# Mutating a minibinder against a Halomonas HNH endonuclease domain-containing protein

A tryptophan in a loop near the start of the chain is the landmark of this site, which lies on an HNH endonuclease domain-containing protein from Halomonas. The binder has 68 residues, with two helices. All structures and binding effects described here are computed, and none has been measured.

Target sequence: MSRYACWLEPSIVHEWVQLMQRYDASYDTGTLHLALQWQESCRDTRQVRQLVSQRLQNPTPLPCVWSRSDLHGQKNYAIDHCFPWSRWNNNDLWNLLPTTEKANQAKSDRLPAADVMQRAKLDILHWWQCLDDNATICQQFRDEAAVALPLATPTSPLDAIFNSALLQRQRLKANQQLAEWVGIT

Starting binder: SPFFDPNLDFDDPDFPDQLFQMFEDFYEKLMDKAESGDGDVPEEDVRRAKRLMRRFRRQYRRFKRALQ

Predicted complex (target, then binder):
Amino acid sequence: MSRYACWLEPSIVHEWVQLMQRYDASYDTGTLHLALQWQESCRDTRQVRQLVSQRLQNPTPLPCVWSRSDLHGQKNYAIDHCFPWSRWNNNDLWNLLPTTEKANQAKSDRLPAADVMQRAKLDILHWWQCLDDNATICQQFRDEAAVALPLATPTSPLDAIFNSALLQRQRLKANQQLAEWVGIT
Amino acid sequence: SPFFDPNLDFDDPDFPDQLFQMFEDFYEKLMDKAESGDGDVPEEDVRRAKRLMRRFRRQYRRFKRALQ
């Protein structure tokens, strides 16, 4: 998954590909395929869904980060962009959180308020610890956070990564005047 | 393709710059074709390309600033 693919609206990529195909027969299927893969990877949560599915084979509770409901008791679960996809096209492992479908729908495309993030902190850190303990993906998780989040480094403790996410939340809110989610009541 | 590098590496730290340059190169070639009087480029497509390039440059600059 590209660490840098989240900066461009997928609709712009789609329109460019359509225009390119109209004007240059020398563009091959490979070029179109790469552009379409890039657009798909900007929205793809399948890696995190597989990680959550694997984690749910362990009977130890895995709470929804927003509602704290154990996901084992859910018929279906969701992968939620902590910072909403419509506002920042980011599929980094740190941004993709296990939730109930109900909590995900309630949050919609809103930015979680600072106090919502604080209430969710322990459950977010618990999920991030699961990522950090996974030998095949821990380096990706840490590198992605270090690229995306202010002050984060690949060796930062998880608490520091969380504080960096709070800083990025404030930057997104200030730069885009985003509606905030007050959380589950 | 003379407009795209089919070997783009989405994990390369330079990927955003490579993507930006690819779209700039396509845009320049399309505008050159339109200016040469080749009757194959409708004015609507010229207007679309100009709009897309403005939006793309804005997002690229915003992204580069956010990385620094």

Each step mutates the baseline, the best design so far, and only an improvement replaces it. Mutations are always in the binder, and the residues they contact are always the target's.

## Step 1: F23L+K29R+F56T

Binder Phe23 and Lys29 lie in helix 1, and Phe56 in helix 2. The starting design cannot be placed reliably on the target, so their contacts are unknown.

The trio is computed to be favorable and becomes the baseline. Leu23 rests against target Trp16 and Met20, and Arg29 hydrogen-bonds to Tyr27. Thr56 meets Trp7 and Leu8 and hydrogen-bonds to Trp16. Replacing two bulky rings may let the helices settle against the target's tryptophans.

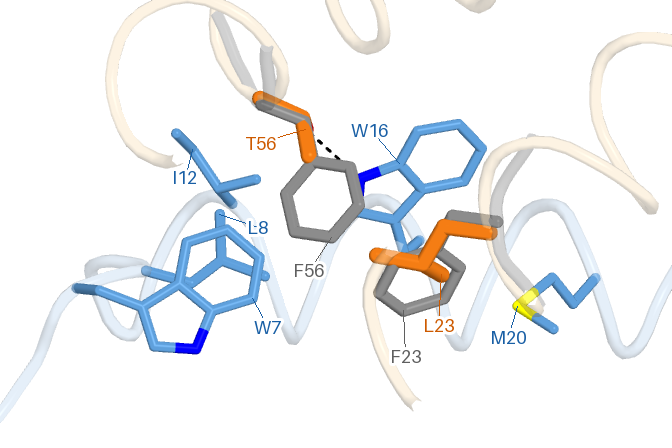
F56T and F23L near target Trp7, Trp16 and Met20, with old side chains gray (overlaid on the new pose), new ones orange and target residues blue. Only one of the repeated predictions is pictured each time, with dashes for its possible hydrogen bonds; the discussion ignores those that don't recur across predictions.

## Step 2: F10P+K33R+R48L+Q59E

Binder loop residue Phe10 contacts target Leu34 and Ala35, while Lys33 in helix 1 has no stable partner. In helix 2, Arg48 sits near the like-charged Arg22, and Gln59 touches Trp7 and hydrogen-bonds to the Glu9 backbone.

These mutations are predicted to be helpful and are carried forward. In a shifted pose, Pro10 meets target Trp38, Arg33 grazes Tyr23 and Leu48 contacts Leu19. Glu59 keeps the glutamine's contacts, adding Leu8 and a salt bridge to Arg171. Removing a repulsion and gaining a charge pair plausibly both contribute.

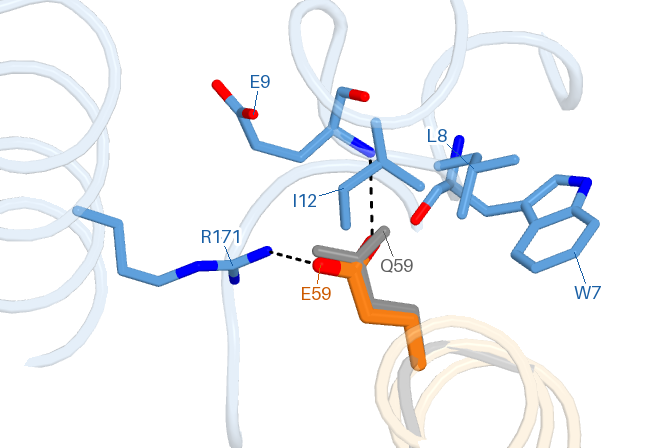
Q59E near target Trp7, Glu9 and Arg171, with the old binder overlaid on the new pose.

## Step 3: L23I+R55K+T56M+E59L

Binder Leu23 contacts target Trp16 and Met20. Along helix 2, Arg55 touches Ile12 and hydrogen-bonds to Asn175, Thr56 hydrogen-bonds to Trp16, and Glu59 pairs with Arg171.

The set is computed to be unfavorable and is dropped. The pose moves, with Ile23 keeping its partners and Lys55 bonding to the backbone of target Ala146 and Leu149. Met56 retains only Leu8, and Leu59 meets Cys6, Leu8 and Val147. These hydrophobic contacts apparently cannot replace the lost bonds to Trp16 and Arg171.

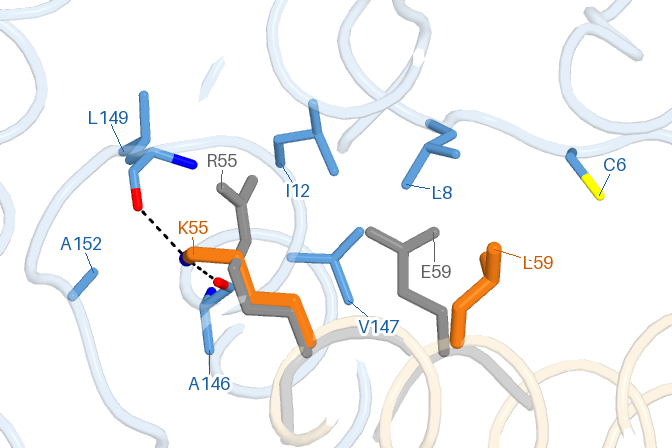
R55K and E59L near target Leu8, Ala146 and Val147, with the old binder overlaid on the new pose.

## Step 4: F4Y+D9S+M22G+F63L

In the binder's opening loop, Phe4 contacts target Met20, Tyr27 and Leu32, and Asp9 has no lasting contact. Met22 in helix 1 touches Leu36, and Phe63 in helix 2 touches target Tyr4, Trp7 and Val147.

The combination is computed to be strongly favorable and becomes the baseline. Binder Tyr4 keeps only Tyr27, Leu63 keeps Trp7 and Val147, and Ser9 and Gly22 have no steady partners. The likely gain lies elsewhere: binder Pro10 now touches target Ser2 and forms backbone hydrogen bonds with target Arg3 and Tyr4. Which mutation allows this Pro10 anchor is unresolved.

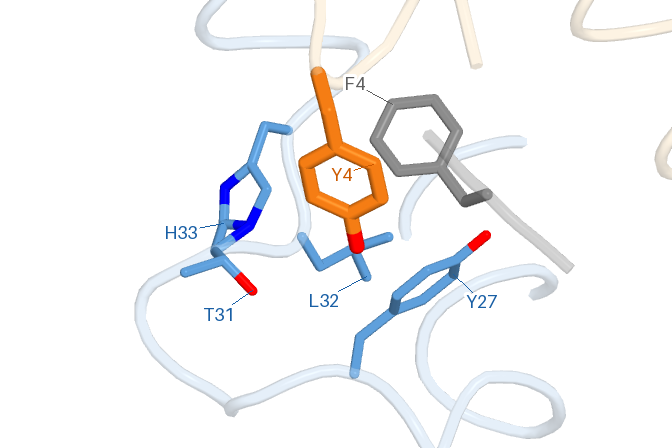
F4Y near target Tyr27 and Leu32, with the old binder overlaid on the new pose.

## Step 5: Y4F+L52F+R62K

Binder Tyr4 lies against target Tyr27. In helix 2, Leu52 contacts Ile12, Glu15 and Trp16, and Arg62 touches Pro150.

The predicted effect is very harmful, so the baseline stands. Phe4 moves to target Ala35, Phe52 trades Ile12 for Leu19, and Lys62 bonds to the backbone of Ala146 and Leu149. The Pro10 anchor disappears, perhaps because the opening loop or helix 2 sits differently.

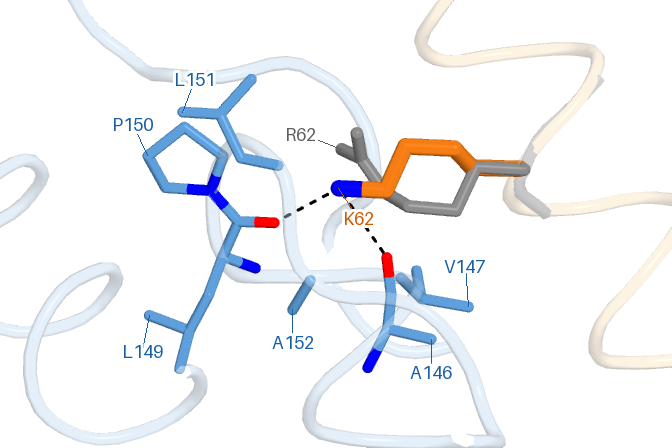
R62K near target Ala146, Leu149 and Pro150, with the old binder overlaid on the new pose.

## Step 6: L30Y+D45L+R55L+T56M

Binder Leu30 (helix 1) and Asp45 (helix 2) both contact target Leu19 and Tyr23. Asp45 also pairs with Arg22 and hydrogen-bonds to Tyr23. Arg55 now pairs with Glu15, and Thr56 bonds to Trp16.

This variant is computed to be highly unfavorable and is discarded. It has no reliable pose. Three polar residues become hydrophobic at once, probably removing the bonds that orient helix 2.

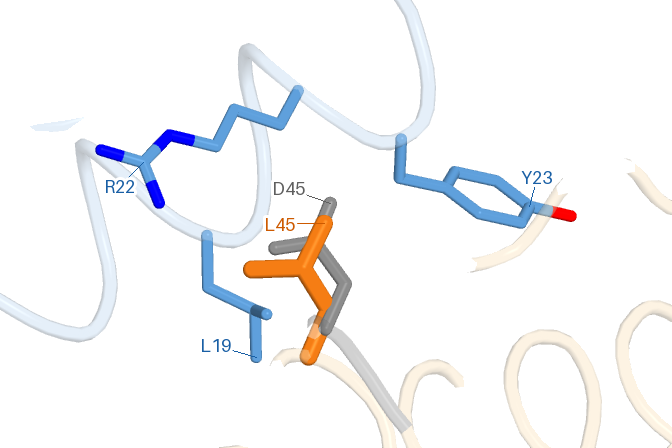
D45L with target Leu19, Arg22 and Tyr23.

## Step 7: F3N+D12S+R55E+E59Q

In the binder's opening loop, Phe3 contacts target Met20 and Asp12 brushes target Tyr4. Arg55 and Glu59 form salt bridges with Glu15 and Arg171, respectively.

Prediction marks these mutations as very harmful, and none is kept. Asn3 loses contact, while Ser12 changes little. Glu55 still touches target Ile12 and Gln59 bonds to the Glu9 backbone, but both salt bridges and the Pro10 anchor vanish. An acid at position 55 probably suits the nearby target Glu15 poorly.

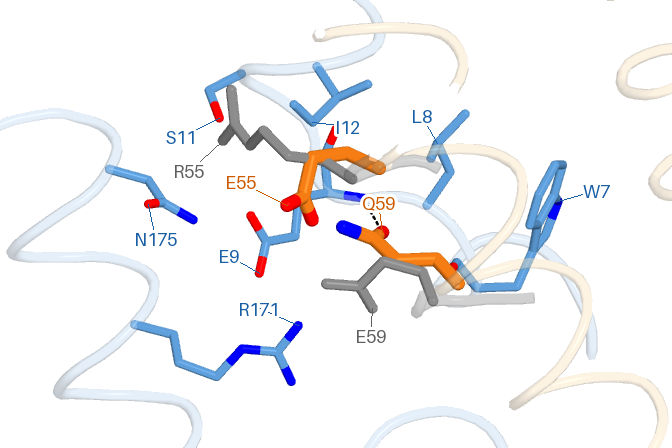
E59Q and R55E near target Glu9, Ile12 and Arg171.

## Step 8: P16D+D45N+Y60Q+L67R

Binder Pro16 in helix 1 contacts target Tyr4 and Trp7, and Asp45 pairs with Arg22. Late in helix 2, Tyr60 touches Trp7, and Leu67 touches target Tyr4, Val147 and Pro154.

The result is computed to be sharply unfavorable, leaving the baseline unchanged. Asp16 hydrogen-bonds to target Trp7, Gln60 only skims it, and Arg67 disengages. Asn45 keeps the Tyr23 hydrogen bond without the salt bridge, and the Pro10 anchor is lost. Polar side chains seem to cover the hydrophobic patch around Trp7 poorly.

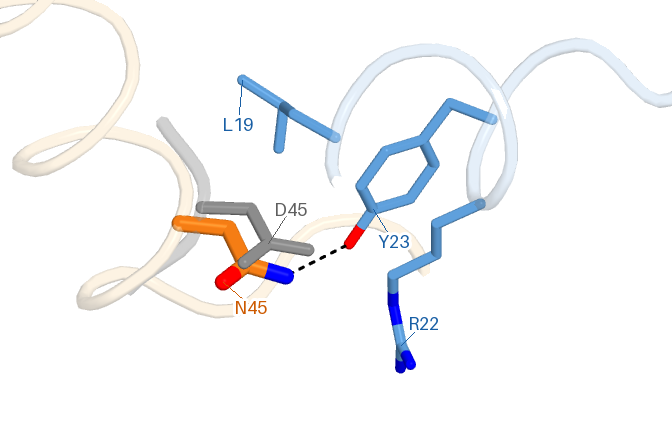
D45N beside target Leu19, Arg22 and Tyr23.

## Step 9: F15P+P16A+L63Y

Binder Phe15, early in helix 1, contacts target Tyr4, Ala5 and Trp38. Its neighbor Pro16 touches target Tyr4 and Trp7, and Leu63 touches Trp7 and Val147.

Together the mutations are predicted to be very harmful and are set aside. Pro15 has no stable partner, Ala16 keeps only Trp7, and Tyr63 retains the leucine's contacts. The pose shifts and the Pro10 anchor goes, suggesting that the start of helix 1 helps hold the target's N-terminal loop.

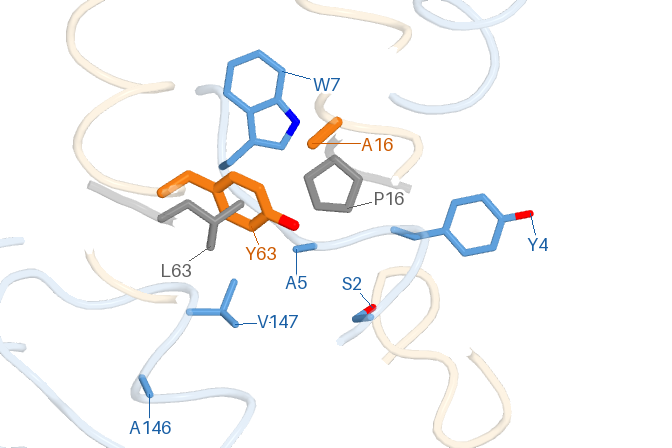
L63Y and P16A near target Tyr4, Trp7 and Val147.

## Step 10: Y4Q+F15Y+L52V+T56Q

Binder Tyr4 contacts target Tyr27, and Phe15 contacts target Tyr4, Ala5 and Trp38. Leu52 and Thr56 flank Trp16, also reaching Ile12 and the Trp7–Leu8 pair, respectively.

Computed to be strongly unfavorable, this set is rejected. Gln4 makes only glancing contact, and Tyr15 exchanges its packing for a bond to the target Ala35 backbone. Val52 loses Ile12, Gln56 keeps only Trp16, and the Pro10 anchor is absent. Hydrogen bonding here seems not to compensate for thinner packing.

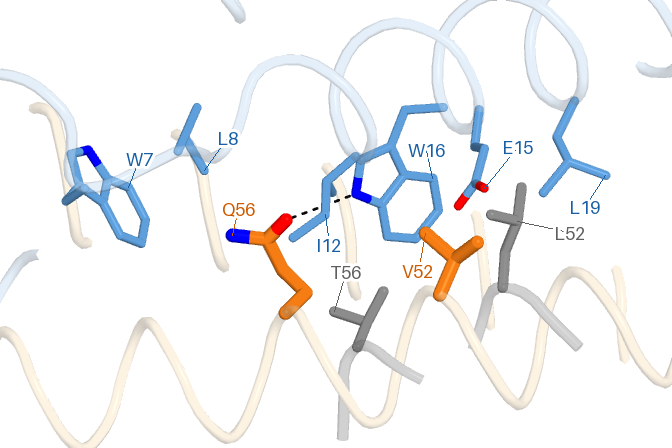
T56Q and L52V near target Trp7, Ile12 and Trp16.

## Step 11: D11G+G39P+R55E+E59Q

Binder Asp11 touches target Met1 and pairs with Arg3, while Gly39, between the helices, has no steady contact. Arg55 and Glu59 pair with Glu15 and Arg171.

The outcome is predicted to be very harmful, and the baseline remains. Gly11 just grazes Met1, and Pro39 stays unengaged. Glu55 and Gln59 keep some packing, but all three salt bridges and the Pro10 anchor are gone. R55E+E59Q also appears in step 7, which implicates the pair without isolating it.

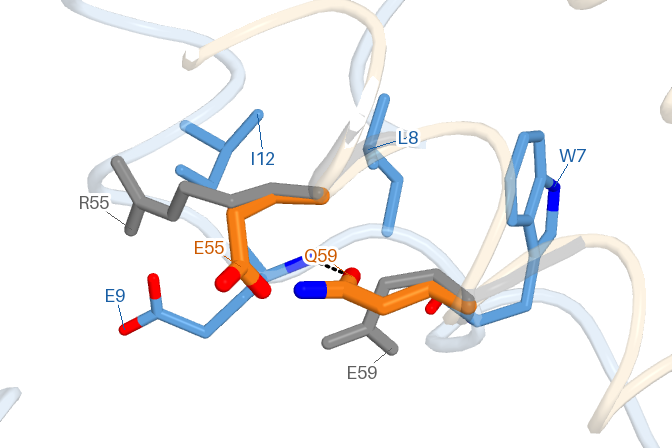
E59Q and R55E near target Leu8, Glu9 and Ile12, with the old binder overlaid on the new pose.

## Step 12: P13V+V41L+L48I+A66D

Binder loop residues Pro13 and Val41 contact target Tyr4 and Tyr23, respectively. In helix 2, Leu48 lightly touches Glu15, Leu19 and Arg22, and Ala66 skims Ala146 and residues 152–154.

The change is computed to be highly unfavorable and is not adopted. Leu41 keeps its partner, Val13 and Ile48 make only faint contacts, and Asp66 makes none that lasts. The Pro10 anchor is lost, possibly because the binder loop needs the rigidity of Pro13. These modest local changes do not clearly explain so large an effect.

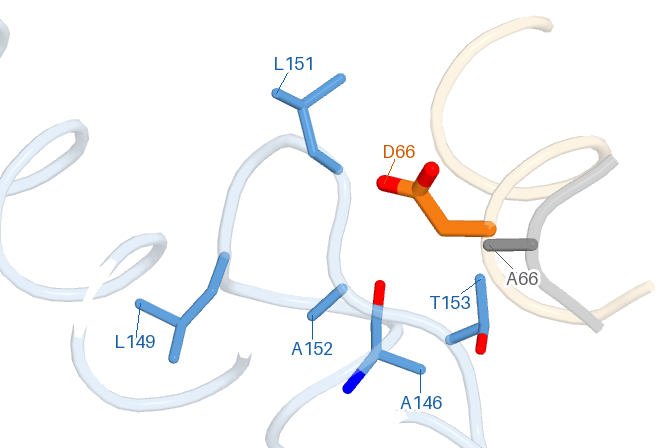
A66D near target Ala146, Ala152 and Thr153.

## Step 13: Y4L+F15M+E59W

Binder Tyr4 touches target Tyr27, Phe15 contacts target Tyr4, Ala5 and Trp38, and Glu59 lies against Trp7 and Leu8 while pairing with Arg171.

All three are discarded, the variant being predicted to be very harmful. In a shifted pose without the Pro10 anchor, Leu4 disengages and Met15 merely brushes target Ala35. Trp59 keeps the packing but cannot form the salt bridge, and binder Arg55 ends up near the like-charged Arg171. Bulk appears to be no substitute for the acid.

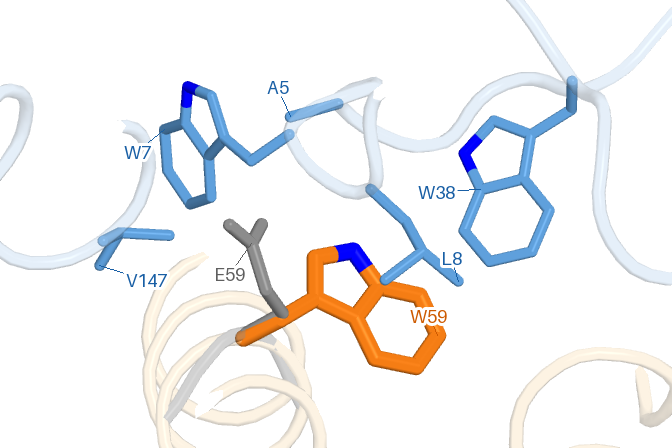
E59W near target Trp7 and Leu8, with the old binder overlaid on the new pose.

## Step 14: P2A+Y4L+P16E+L23M

Binder Pro2 has no stable partner, and Tyr4 contacts target Tyr27. Pro16 touches target Tyr4 and Trp7, and Leu23 touches Trp16 and Met20.

This group is computed to be strongly unfavorable and is dropped. Ala2 remains free, Leu4 adds target Thr31, and Met23 swaps Met20 for Leu8 and Leu36. Glu16 loses target Tyr4, which may help explain why the Pro10 anchor is also lost.

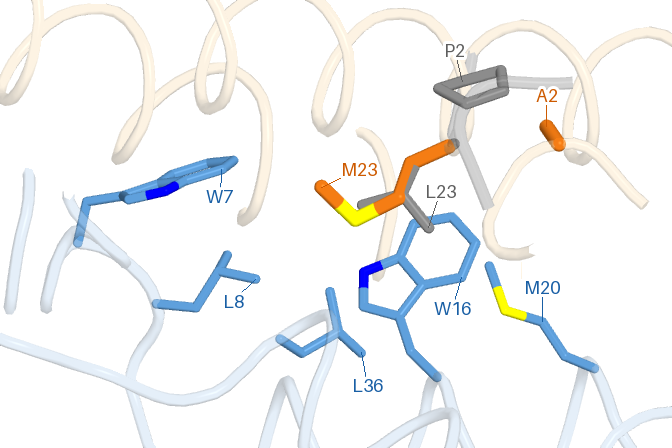
L23M and P2A, shown with target Leu8, Trp16 and Leu36 and the old binder overlaid on the new pose.

## Step 15: P16R+L19A+R33F

In binder helix 1, Pro16 contacts target Tyr4 and Trp7, Leu19 contacts Leu34 and Trp38, and Arg33 grazes Tyr23.

The mutations are predicted to be very harmful and are not retained. Arg16 keeps both partners and bonds to the target Tyr4 backbone, yet the Pro10 anchor disappears. Phe33 has no steady contact. Ala19 only skims Trp7, Ala35 and Leu36, and is probably too short to fill the leucine's space.

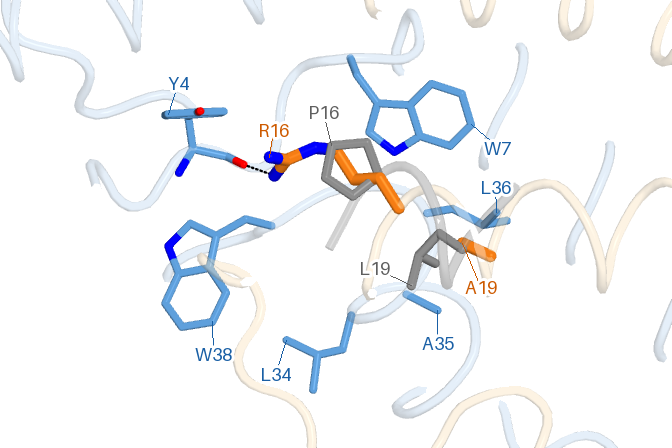
P16R and L19A near target Tyr4, Trp7, Leu34 and Trp38.

## Step 16: L23I+R55E+T56A+L63F

Binder Leu23 contacts target Trp16 and Met20, and Arg55 pairs with Glu15. Thr56 bonds to Trp16 beside Trp7 and Leu8, and Leu63 touches Trp7 and Val147.

The computed effect is highly unfavorable, so the baseline holds. Ile23 trades Met20 for Leu36, and Phe63 keeps the same partners. Glu55 forfeits the salt bridge, Ala56 loses the hydrogen bond and most packing, and the Pro10 anchor is gone. Helix 2 again seems to depend on its polar contacts.

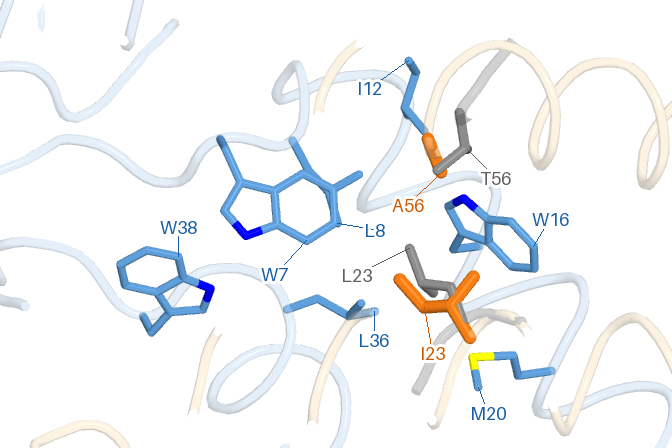
L23I and T56A near target Trp7, Trp16 and Met20.

## Step 17: F3Q+L23F+L30I

Binder Phe3 and Leu23 both contact target Met20, with Leu23 also touching Trp16. Leu30 lies against Leu19 and Tyr23.

The trio is predicted to be very harmful and is rejected. Gln3 disengages, Ile30 loses target Leu19, and binder Pro10 loses its backbone bond to Arg3. Phe23, the starting residue, adds Leu8, Thr31 and Ala35, so its wider reach may reflect crowding rather than a better fit.

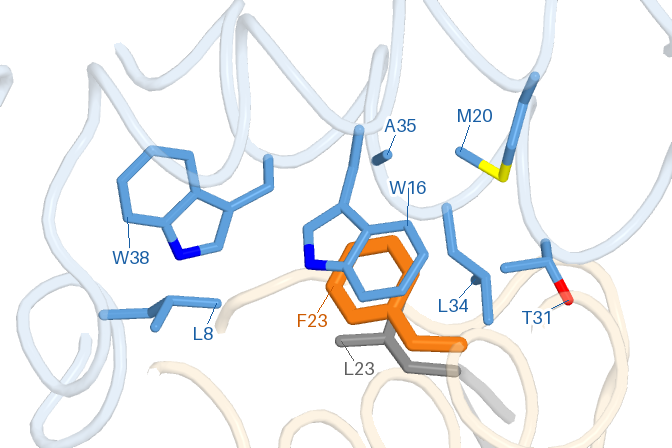
L23F among target Leu8, Trp16, Met20, Thr31 and Ala35.

## Step 18: R29K+L52F+R55K+L63E

Binder Arg29 grazes target Tyr27. Leu52 contacts Ile12, Glu15 and Trp16, Arg55 pairs with Glu15, and Leu63 touches Trp7 and Val147.

The variant is computed to be strongly unfavorable and is discarded. No dependable pose emerges, so its contacts are unknown. A charge on the hydrophobic patch at position 63 and extra bulk at 52 are plausible causes.

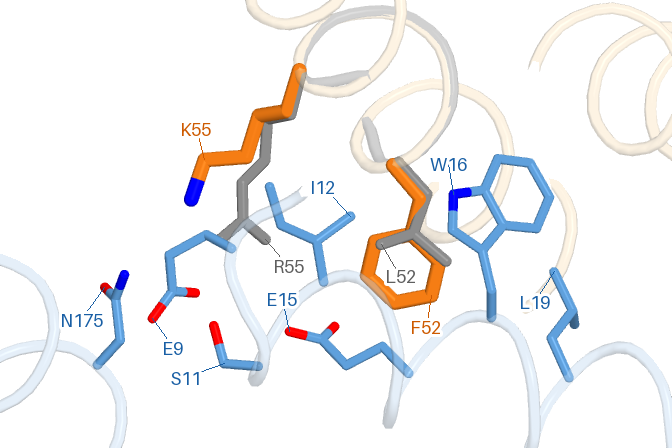
R55K and L52F near target Ile12, Glu15 and Trp16, with the variant overlaid on the baseline pose.

## The final design

The best design comes from step 4 and carries the mutations of steps 1, 2 and 4. It is computed to be far more favorable than the start, with a confidently modelled interface.

Final binder: SPFYDPNLSPDDPDFPDQLFQGLEDFYERLMDRAESGDGDVPEEDVRLAKRLMRRTRREYRRLKRALQ

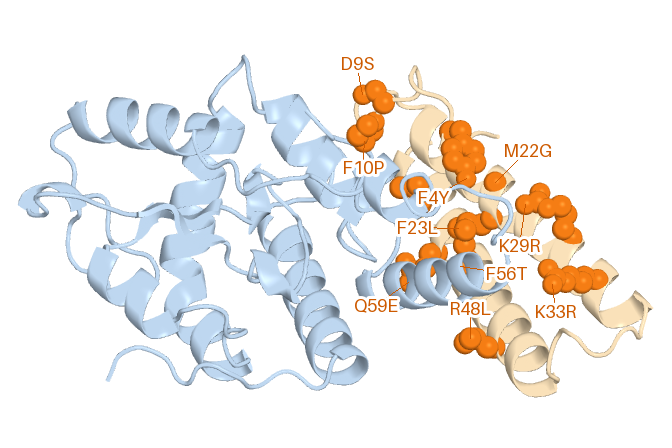
The final complex, with the target pale blue, the binder pale orange and side chains that differ from the start as orange spheres.

## What the target wants

The predictions favor a hydrophobic core around target Trp7 and Trp16. Binder Pro16, Phe20, Tyr60 and Leu63 surround Trp7, while Leu23, Phe26, Leu52 and Met53 surround Trp16. Thr56 bridges the two, being compact and able to hydrogen-bond. Nonpolar Phe15 and Leu19 cover target Trp38, and Phe3, Leu30 and Leu67 extend the packing.

Around this core they favor complementary charges: binder acids at 11, 45 and 59 facing target Arg3, Arg22 and Arg171, and arginines at 51 and 55 facing Glu15. They also favor backbone pairing between binder Pro10 and target Arg3 and Tyr4, which accompanies the largest predicted gain and weakens or vanishes in every later variant with a reliable pose.

The predictions disfavor removing those charges, putting an acid at binder position 55, placing charged groups on the hydrophobic patches, replacing Phe15 or Pro16, and enlarging Leu23, Leu52 or Thr56. Because every step combines mutations, these preferences for individual positions remain inferences.